# A minibinder for a DUF2778 domain-containing protein

Our target is a DUF2778 domain-containing protein from Hyphomicrobiales.

Target sequence: MPISGNGWELHIRRQGEQSRHGRKRTVGSYQVYHDGTAQAPLSGTSVETKGPGDNAVRGNGRCVEAGRYPLATQNGSHYVTLGYLVSSDPDQTPKPGLELLETGNRTEILVHPGHGFLASVGCINLTSALASGSTDIPFVDSRTRVIAVIDDLKSYCGSRFPHYNGHPIANSWVVIDDVPSGK

Starting binder: GLSEEETSEIIMLNAMEGEHDEAVKYLEKFSDDQVERLIRHARRYGQYPALDFLERYYRRRRGLQ

Backbone model:
């Protein structure tokens, strides 16, 4: 699904799969847009679990369906949008995150920091380039990218950004495109 | 043979994807200390589907409720 060109949009283009020990991750690119204008520094590699995307069955081990998802500030014990700890130490919680809304029967689907080969089942991680399935997601880099995305969204929204976790964020989306079926 | 590190990665990946019977196959060969290290790793890096499974597995293995 292409971006609409309206609002704050985190565009994810799934590009393929990588494997390790017979397990798969979905690898793509991400790019932030403001009202259709690319914010070039806010780009990189996205990681999700295996496809095909499926919102119908809770706990199905799949990434979410391609689509356009409104965002909310996350109010969780492990991840929050406001008030995450400053320290990049992986032992420290809560960590930064953003919640996708309207994910059907899948709940707590987030953009959050990754680590290793696969850090979540259904969530989205942001990272630097992954040359192959043997390349780990570096936690500190992934965390920095999530924070940069949250900070940009706060700046875009200005005074309209929620004051509390657990609230919809006006005019903001994650937009996910599937890999085209080329065969 | 697989190294301890390779076996740990296999356990974690299977646990993350809900392939619990496959993960148990390898976990049965791990000591209590090795299982505890996996739990700490999953907690440290936010691998919560694996953490939830490993904690339940370990409690049952130790006879805890």
């Amino acid at each position: 699904m292409p971006i609409s060109g309206n609002g704050w949009e985190l565009h994810i283009r799934r590009q393929g799969e990588q494997s390790r020990h017979g397990r798969k991750r979905t690898v793509g690119s991400y790019q932030v847009y403001h009202d259709g204008t690319a914010q070039a520094p806010l780009s990189g590699t996205s990681v999700e679990t295996k496809g095909p995307g499926d919102n119908a069955v809770r706990g199905n081990g799949r990434c979410v369906e391609a689509g356009r998802y409104p965002l909310a500030t996350q109010n969780g014990s492990h991840y929050v949008t406001l008030g995450y700890l400053v320290s990049s130490d992986p032992d420290q919680t809560p960590k930064p995150g953003l919640e996708l809304l309207e994910t059907g029967n899948r709940t707590e689907i987030l953009v959050h920091p990754g680590h290793g080969f696969l850090a979540s089942v259904g969530c989205i991680n942001l990272t630097s380039a992954l040359a192959s399935g043997s390349t780990d997601i570096p936690f500190v880099d992934s965390r920095t990218r999530v924070i940069a995305v949250i900070d940009d969204l706060k700046s875009y929204c200005g005074s309209r950004f929620p004051h509390y976790n657990g609230h919809p964020i006006a005019n903001s989306w994650v937009v996910i495109d599937d890999v085209p079926s080329g065969k | 043979g697989l190294s301890e590190e390779e076996t740990s990665e296999i356990i974690m990946l299977n646990a993350m994807e809900g392939e619990h019977d496959e993960a148990v196959k390898y976990l049965e060969k791990f000591s209590d200390d090795q299982v505890e290290r996996l739990i700490r790793h999953a907690r440290r890096y936010g691998q919560y589907p694996a953490l939830d499974f490993l904690e339940r597995y370990y409690r049952r293995r130790r006879g805890l409720q």

Every structure here is computed rather than measured, so take each effect on binding as a prediction.

## Step 1: E19D/Y45T

We begin with two binder residues: loop residue Glu19, which rests against the target's Arg23, and Tyr45 in helix 3, which meets the target's Pro90, His115 and Phe139. Probably, E19D/Y45T leaves the binder holding the target far less tightly. The variant cannot be placed reliably. Threonine may be too small to replace the ring, though we cannot separate the two mutations. The starting design remains our template, the best design so far.

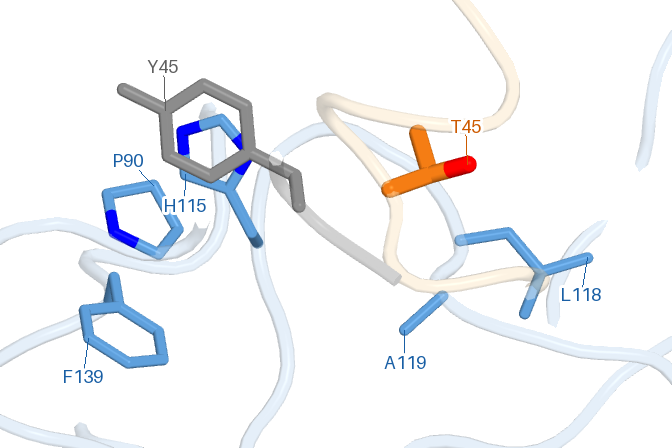
Y45T near the target's Pro90, His115 and Phe139, with the old side chain gray, the new one orange and target residues blue. These views use one predicted model apiece and draw its polar contacts as dashes; only those that persist from model to model count as bonds in the text.

## Step 2: L13M

Leu13, in the binder's first helix, nestles against the target's His21, Arg23 and Phe117. The flag on L13M is a possible affinity loss. There is no dependable pose to inspect, but methionine is also hydrophobic, so shape may matter here: a long, flexible chain replaces a compact, branched one.

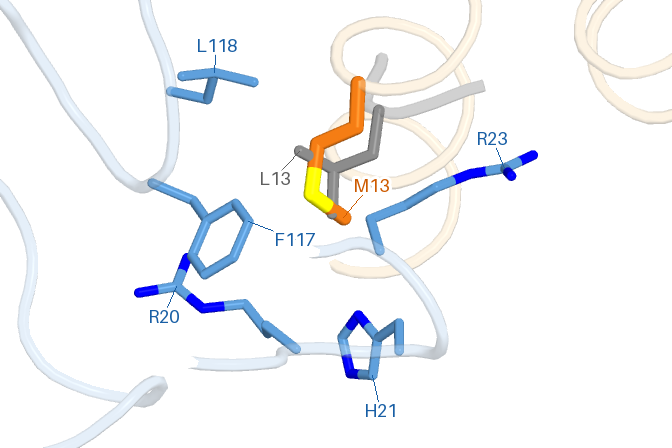
L13M beside the target's His21, Arg23 and Phe117.

## Step 3: L13T

Now threonine replaces the same leucine, between the target's His21, Arg23 and Phe117. The sequence containing L13T is predicted to bind more loosely. Its position on the target is uncertain. Smaller and more polar, threonine presumably covers this patch less well, and Leu13 stays.

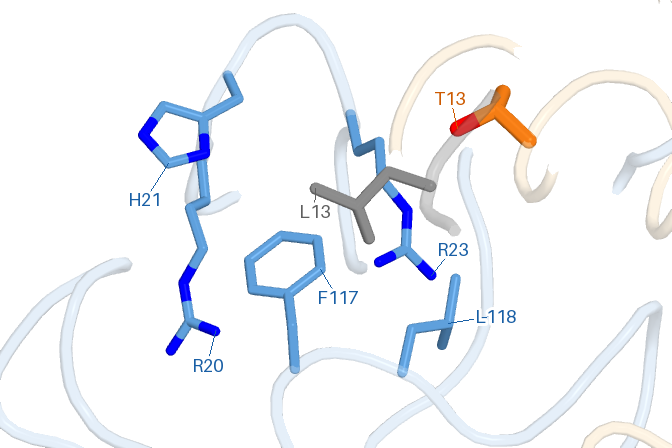
L13T with the target's His21, Arg23 and Phe117.

## Step 4: E9P/Y45F

The binder's Glu9, in helix 1, touches and hydrogen-bonds to the target's His21, while its Tyr45 lies against Pro90, His115 and Phe139. The modelled complex with the E9P/Y45F variant is much weaker than the template's. No clear binding arrangement emerges. Phenylalanine removes only a hydroxyl, whereas proline removes a carboxylate and tends to break helices. Proline is the natural suspect, but this pair cannot settle the matter.

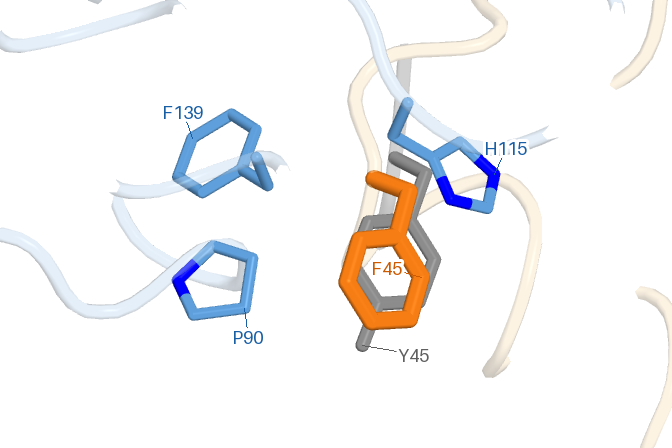
Y45F among the target's Pro90, His115 and Phe139.

## Step 5: E9L

Here we change only Glu9, the hydrogen-bonding partner of the target's His21. If E9L is engineered into this binder, we expect the target to find it a looser partner. The docking is unresolved. Leucine offers bulk but cannot accept a hydrogen bond, which suggests that this position needs polar chemistry.

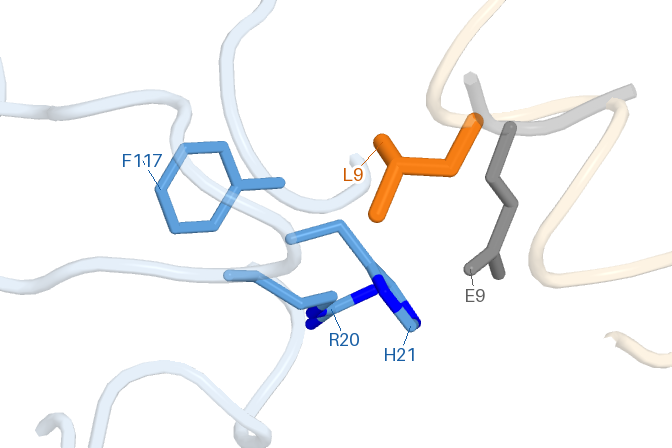
E9L next to the target's Arg20, His21 and Phe117.

## Step 6: E9P/E17L

This step alters two glutamates in binder helix 1. Glu9 contacts the target's His21, and Glu17 forms salt bridges with its Arg23 and Lys50. E9P/E17L probably loosens binding a great deal. We get no trustworthy pose. Losing two acids opposite a basic surface could explain it, as could a proline-distorted helix.

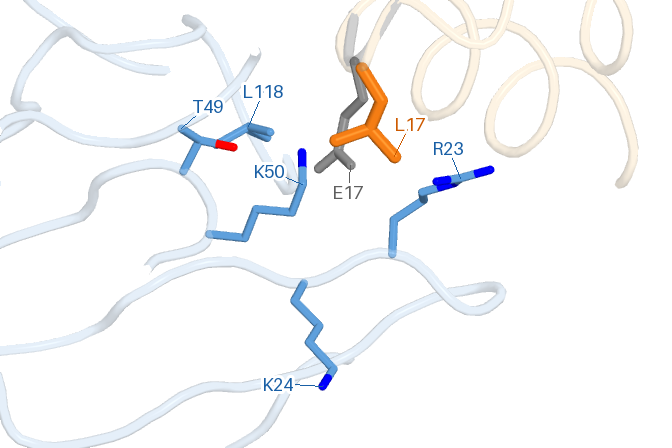
E17L, laid onto the earlier design's pose, near the target's Arg23 and Lys50.

## Step 7: R44D

Over in helix 3, the binder's Arg44 leans on the target's Pro90 and makes salt bridges with Asp89 and Asp91. R44D is flagged as a possible large loss of affinity. The binder finds no convincing position. Reversing the charge likely turns attraction to those two aspartates into repulsion.

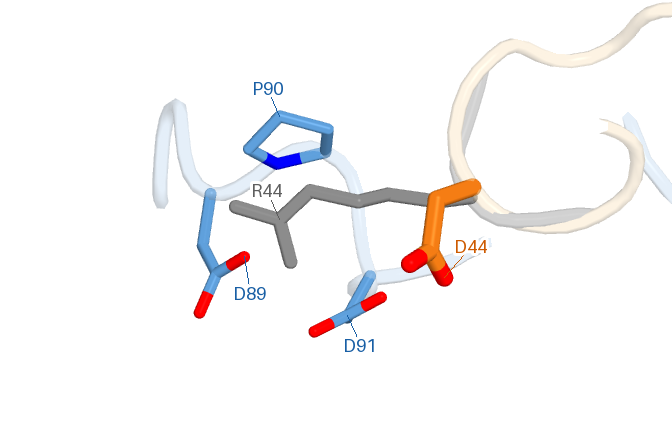
R44D, laid onto the earlier design's pose, facing the target's Asp89, Pro90 and Asp91.

## Step 8: E9A/I10V

The binder's Glu9 and Ile10 both touch the target's His21, with Glu9 supplying a hydrogen bond. The sequence containing E9A/I10V binds more loosely in the prediction. Its placement is unclear. Both side chains shrink and the hydrogen-bonding group disappears, so either mutation might contribute. We still have our original template.

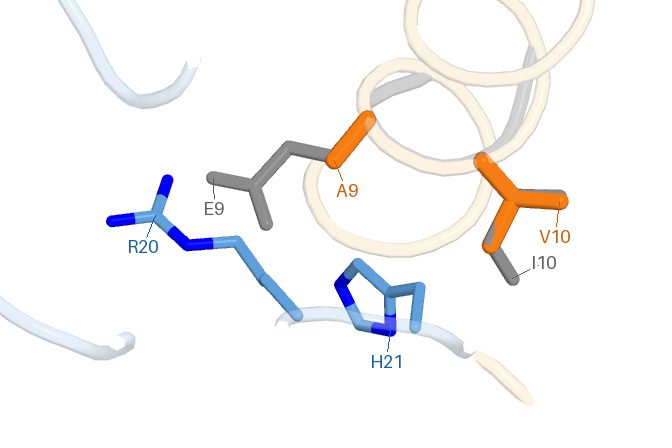
E9A/I10V, laid onto the earlier design's pose, by the target's Arg20 and His21.

## Step 9: E9D/E19D

Next we shorten two binder acids by one carbon each: Glu9, beside the target's His21, and Glu19, against its Arg23. The complex with the E9D/E19D variant is predicted to be far tighter than the template's.

Asp9 still touches His21 and trades that hydrogen bond for a salt bridge to Arg20. Asp19 forms a salt bridge with Arg23, while the binder's Glu17 gives up its own to that arginine. The shorter chains seem to position their charges better, although neither mutation earns the credit alone. Both enter the template. Since E19D also appears in step 1, Y45T now looks the likelier cause of that loss.

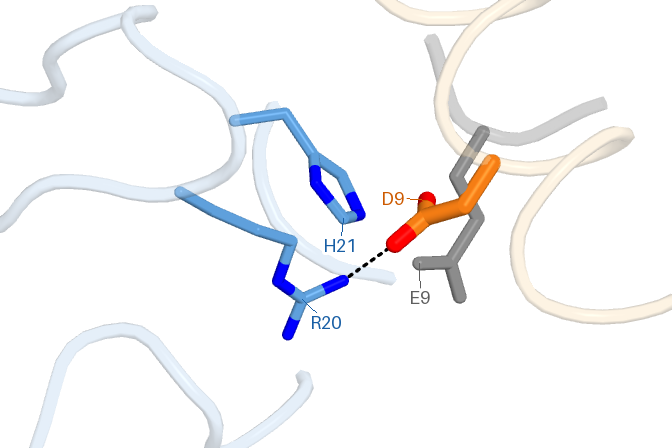
E9D alongside the target's Arg20 and His21.

## Step 10: L13I/E17D

In this template, Leu13 contacts the target's Arg20, His21, Arg23 and Phe117. The binder's Glu17 touches Arg23, hydrogen-bonds to Thr49 and pairs with Lys50. With L13I/E17D built in, the target is expected to find the binder an essentially unchanged partner.

Ile13 keeps all its neighbors except His21, which the binder's Asp9 also stops touching. Asp17 loses Thr49 but bridges to both Arg23 and Lys50. A branched hydrophobe and an acid apparently preserve what matters, or their effects cancel. Neither mutation is carried forward.

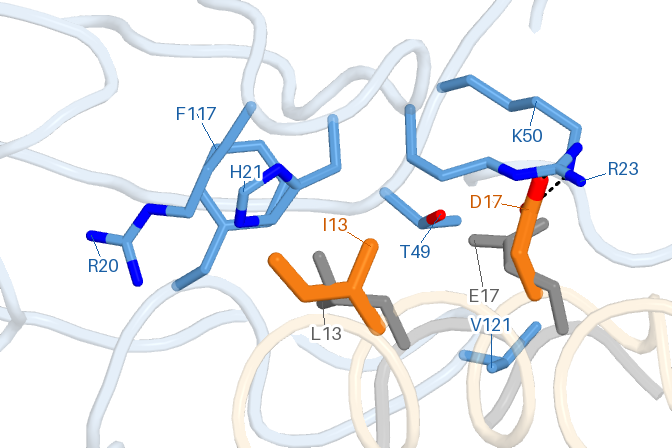
L13I/E17D amid the target's Arg20, His21, Arg23, Thr49, Lys50 and Phe117.

## Step 11: L13F/E17Q

We stay with binder Leu13, on the target patch around Phe117, and Glu17, paired with the target's Lys50. In all likelihood, L13F/E17Q leaves the binder with a far weaker predicted grip. No reliable complex emerges. The ring may crowd the patch, and the amide cannot form a salt bridge; either could be responsible.

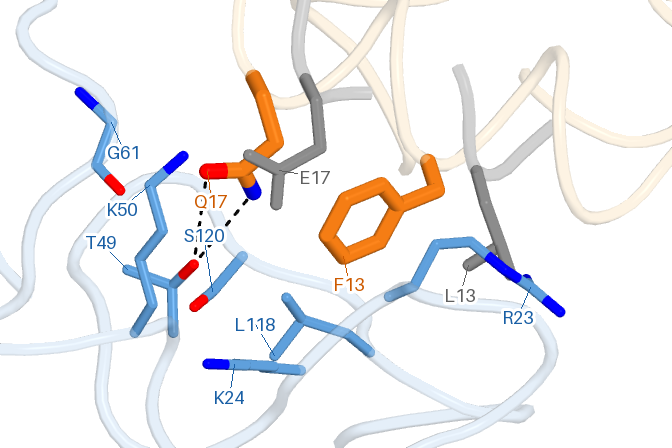
L13F/E17Q with the target's Arg23, Lys24, Thr49 and Lys50.

## Step 12: R44A

The template's Arg44 touches the target's Pro90 and Asp91, forms a salt bridge with Asp91 and makes a backbone hydrogen bond to Lys95. The flag on R44A is a possible drop in affinity.

Ala44 retains the close contacts and the backbone bond, but the salt bridge is gone. Elsewhere, the binder's Asp9 and Met16 lose touch with His21 and Ala119, respectively. Together with step 7, this suggests that the acidic loop favors a positive charge, with a neutral residue costing less than a negative one.

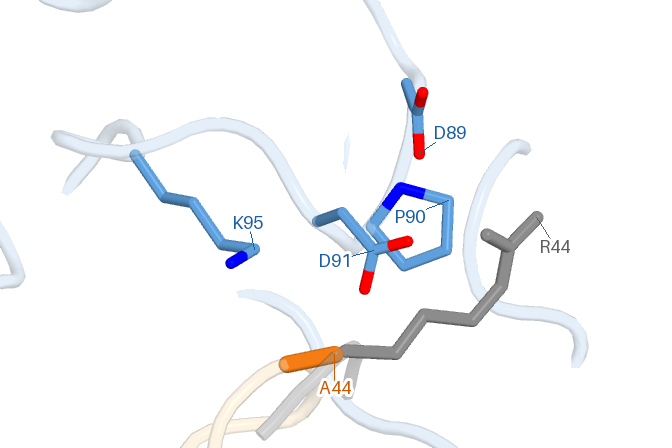
R44A opposite the target's Asp89, Pro90, Asp91 and Lys95.

## Step 13: D9N/E17R

The binder's Asp9 pairs with the target's Arg20, and its Glu17 with Lys50. The sequence containing D9N/E17R is computed to bind much more loosely. We cannot locate it on the target with any assurance. Neutralizing one acid and reversing the other plausibly spoils the match to this basic surface.

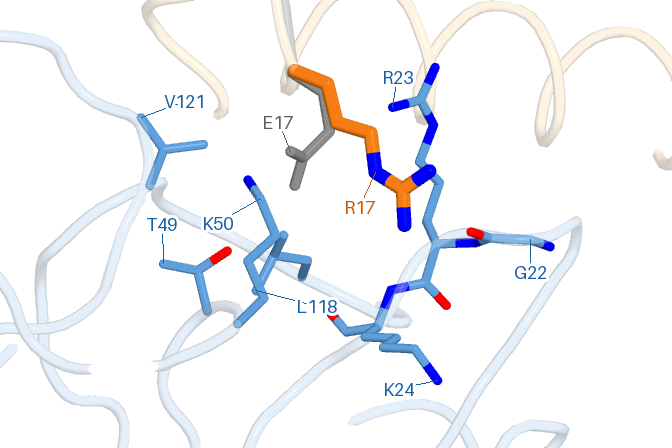
E17R, laid onto the earlier design's pose, near the target's Arg23, Lys24 and Lys50.

## Step 14: E17Q

Now consider binder Glu17 alone, with its links to the target's Arg23, Thr49 and Lys50. The modelled complex with the E17Q variant holds far less tightly than the template's.

Gln17 keeps Arg23 and Thr49, and even adds contact with Leu118 and a hydrogen bond to the Lys24 backbone. But the Lys50 salt bridge disappears, as does the binder's backbone bond from Arg44 to Lys95. Extra contacts apparently cannot replace the charge. This mutation could also account for step 11, leaving L13F unjudged.

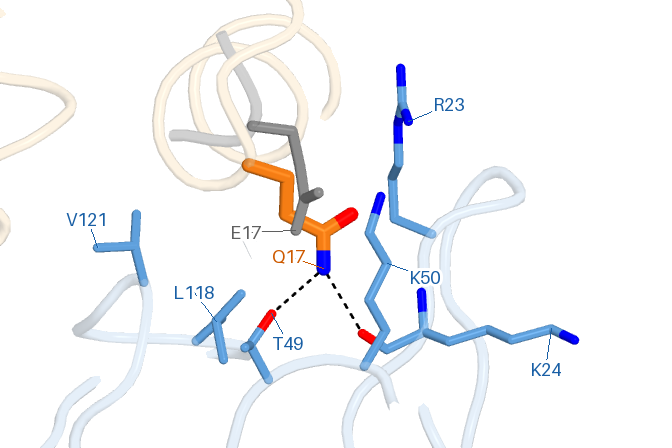
E17Q among the target's Arg23, Lys24, Thr49, Lys50 and Leu118.

## Step 15: E4Y/D9E

Early in binder helix 1, Glu4 has no lasting contact with the target, while Asp9 engages Arg20 and His21. If we introduce E4Y/D9E, the target is predicted to find the binder a much looser partner.

Tyr4 makes no stable contact either. Glu9 keeps the Arg20 salt bridge and hydrogen-bonds to His21, but comes close to the target's Asp136, and the binder's Leu13 loses Arg20. Repulsion from Asp136 may explain a preference for the shorter acid, though Tyr4 could also contribute. The template keeps Asp9.

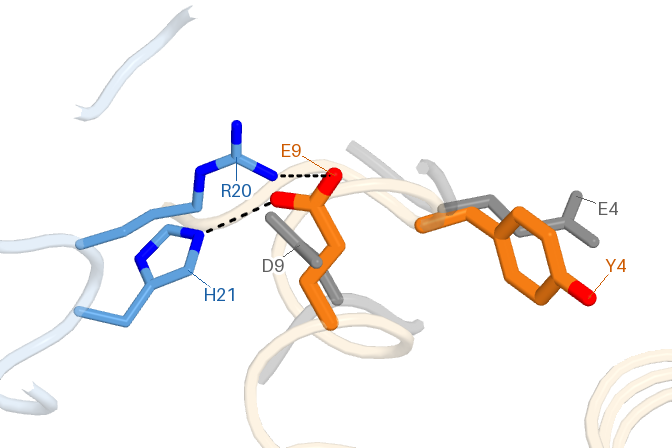
E4Y/D9E, shown with the target's Arg20 and His21.

## Step 16: E6D

Glu6, also in binder helix 1, only grazes the target's His21. E6D probably leaves binding about as tight as before. Asp6 makes the same glancing contact, so chain length seems to matter little at this edge. The template is unchanged.

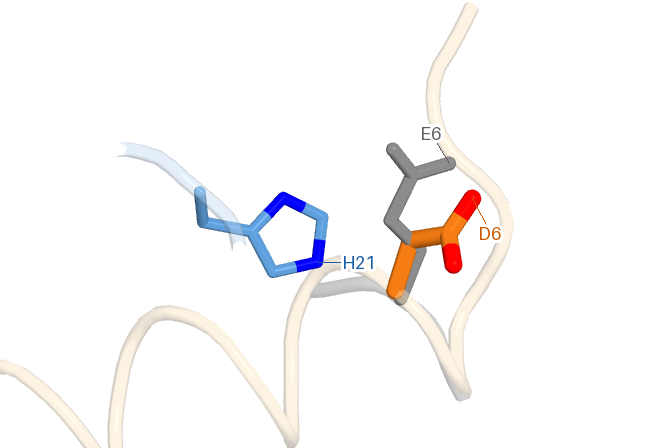
E6D near the target's His21.

## Step 17: N14D

The binder's Asn14, midway along helix 1, hydrogen-bonds to the target's Arg23. N14D is flagged as a possible affinity gain. Asp14 turns that interaction into a salt bridge. The two side chains are almost the same size, so the added charge is the likely reason. N14D joins the template.

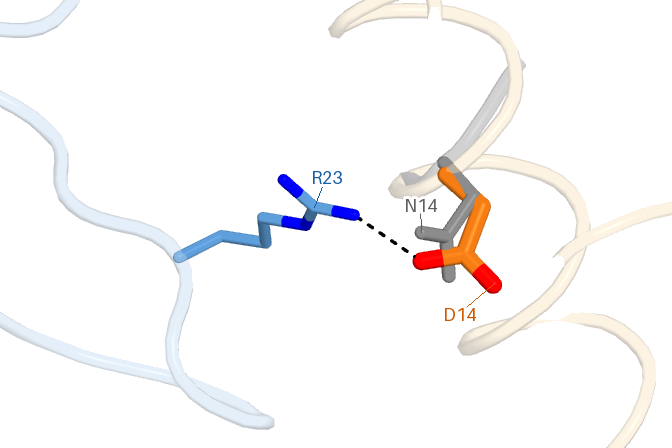
N14D facing the target's Arg23.

## Step 18: Q47H

In the loop after binder helix 3, Gln47 hydrogen-bonds to the backbone of the target's Leu118. The sequence containing Q47H is predicted to bind more tightly.

His47 preserves that bond, adds another to His115 and settles against Ala119. The binder's Arg44 also regains its salt bridge with Asp89, while Asp19 loses some close contact with Arg23. The imidazole ring seems to suit a site offering both polar partners and a small nonpolar surface. We carry Q47H forward.

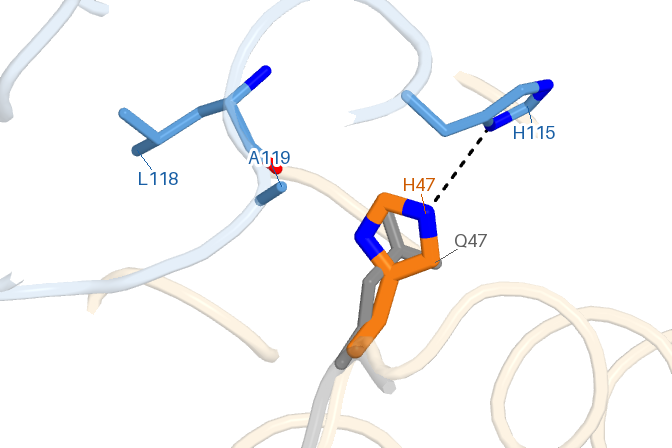
Q47H beside the target's His115, Leu118 and Ala119.

## What this target wants

The best design carries E9D/N14D/E19D/Q47H. Its modelled interface is well defined, and it is predicted to bind far more tightly than the starting binder.

Final binder: GLSEEETSDIIMLDAMEGDHDEAVKYLEKFSDDQVERLIRHARRYGHYPALDFLERYYRRRRGLQ

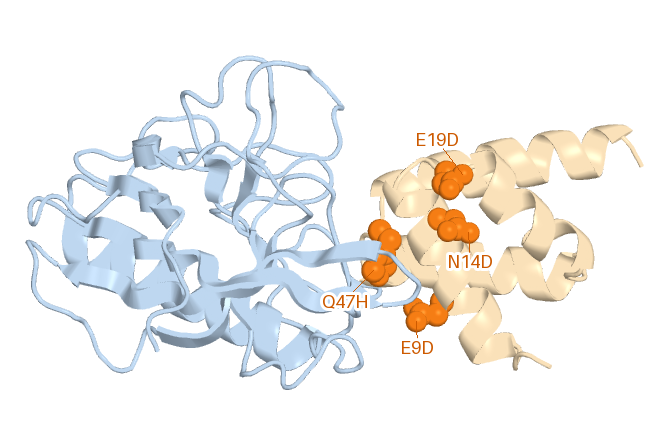
The whole final complex, with the target pale blue, the binder pale orange and side chains that differ from the start as orange spheres.

The predictions favor acids along helix 1 and the following loop: Asp9 for the target's Arg20, Asp14 and Asp19 for Arg23, and Glu17 for Lys50. Among them, binder position 13 suits a branched hydrophobe such as leucine. Isoleucine at 13 and aspartate at 17 appear tolerable together.

Across the interface, they favor a positive Arg44 against the target's Asp89 and Asp91, and His47 against His115, Leu118 and Ala119. Binder Tyr45 covers Pro90, His115 and Phe139, but never changes alone, so its case is less certain. Met16, on the target's Ala119 and Ser120, and Tyr48, on His78 and Tyr79, go untested.

They disfavor removing or reversing the charges at binder positions 9, 17 and 44, putting methionine or threonine at 13, and probably placing proline within helix 1. Above all, they favor matching each charged patch on the target with the opposite charge, on a side chain of suitable reach.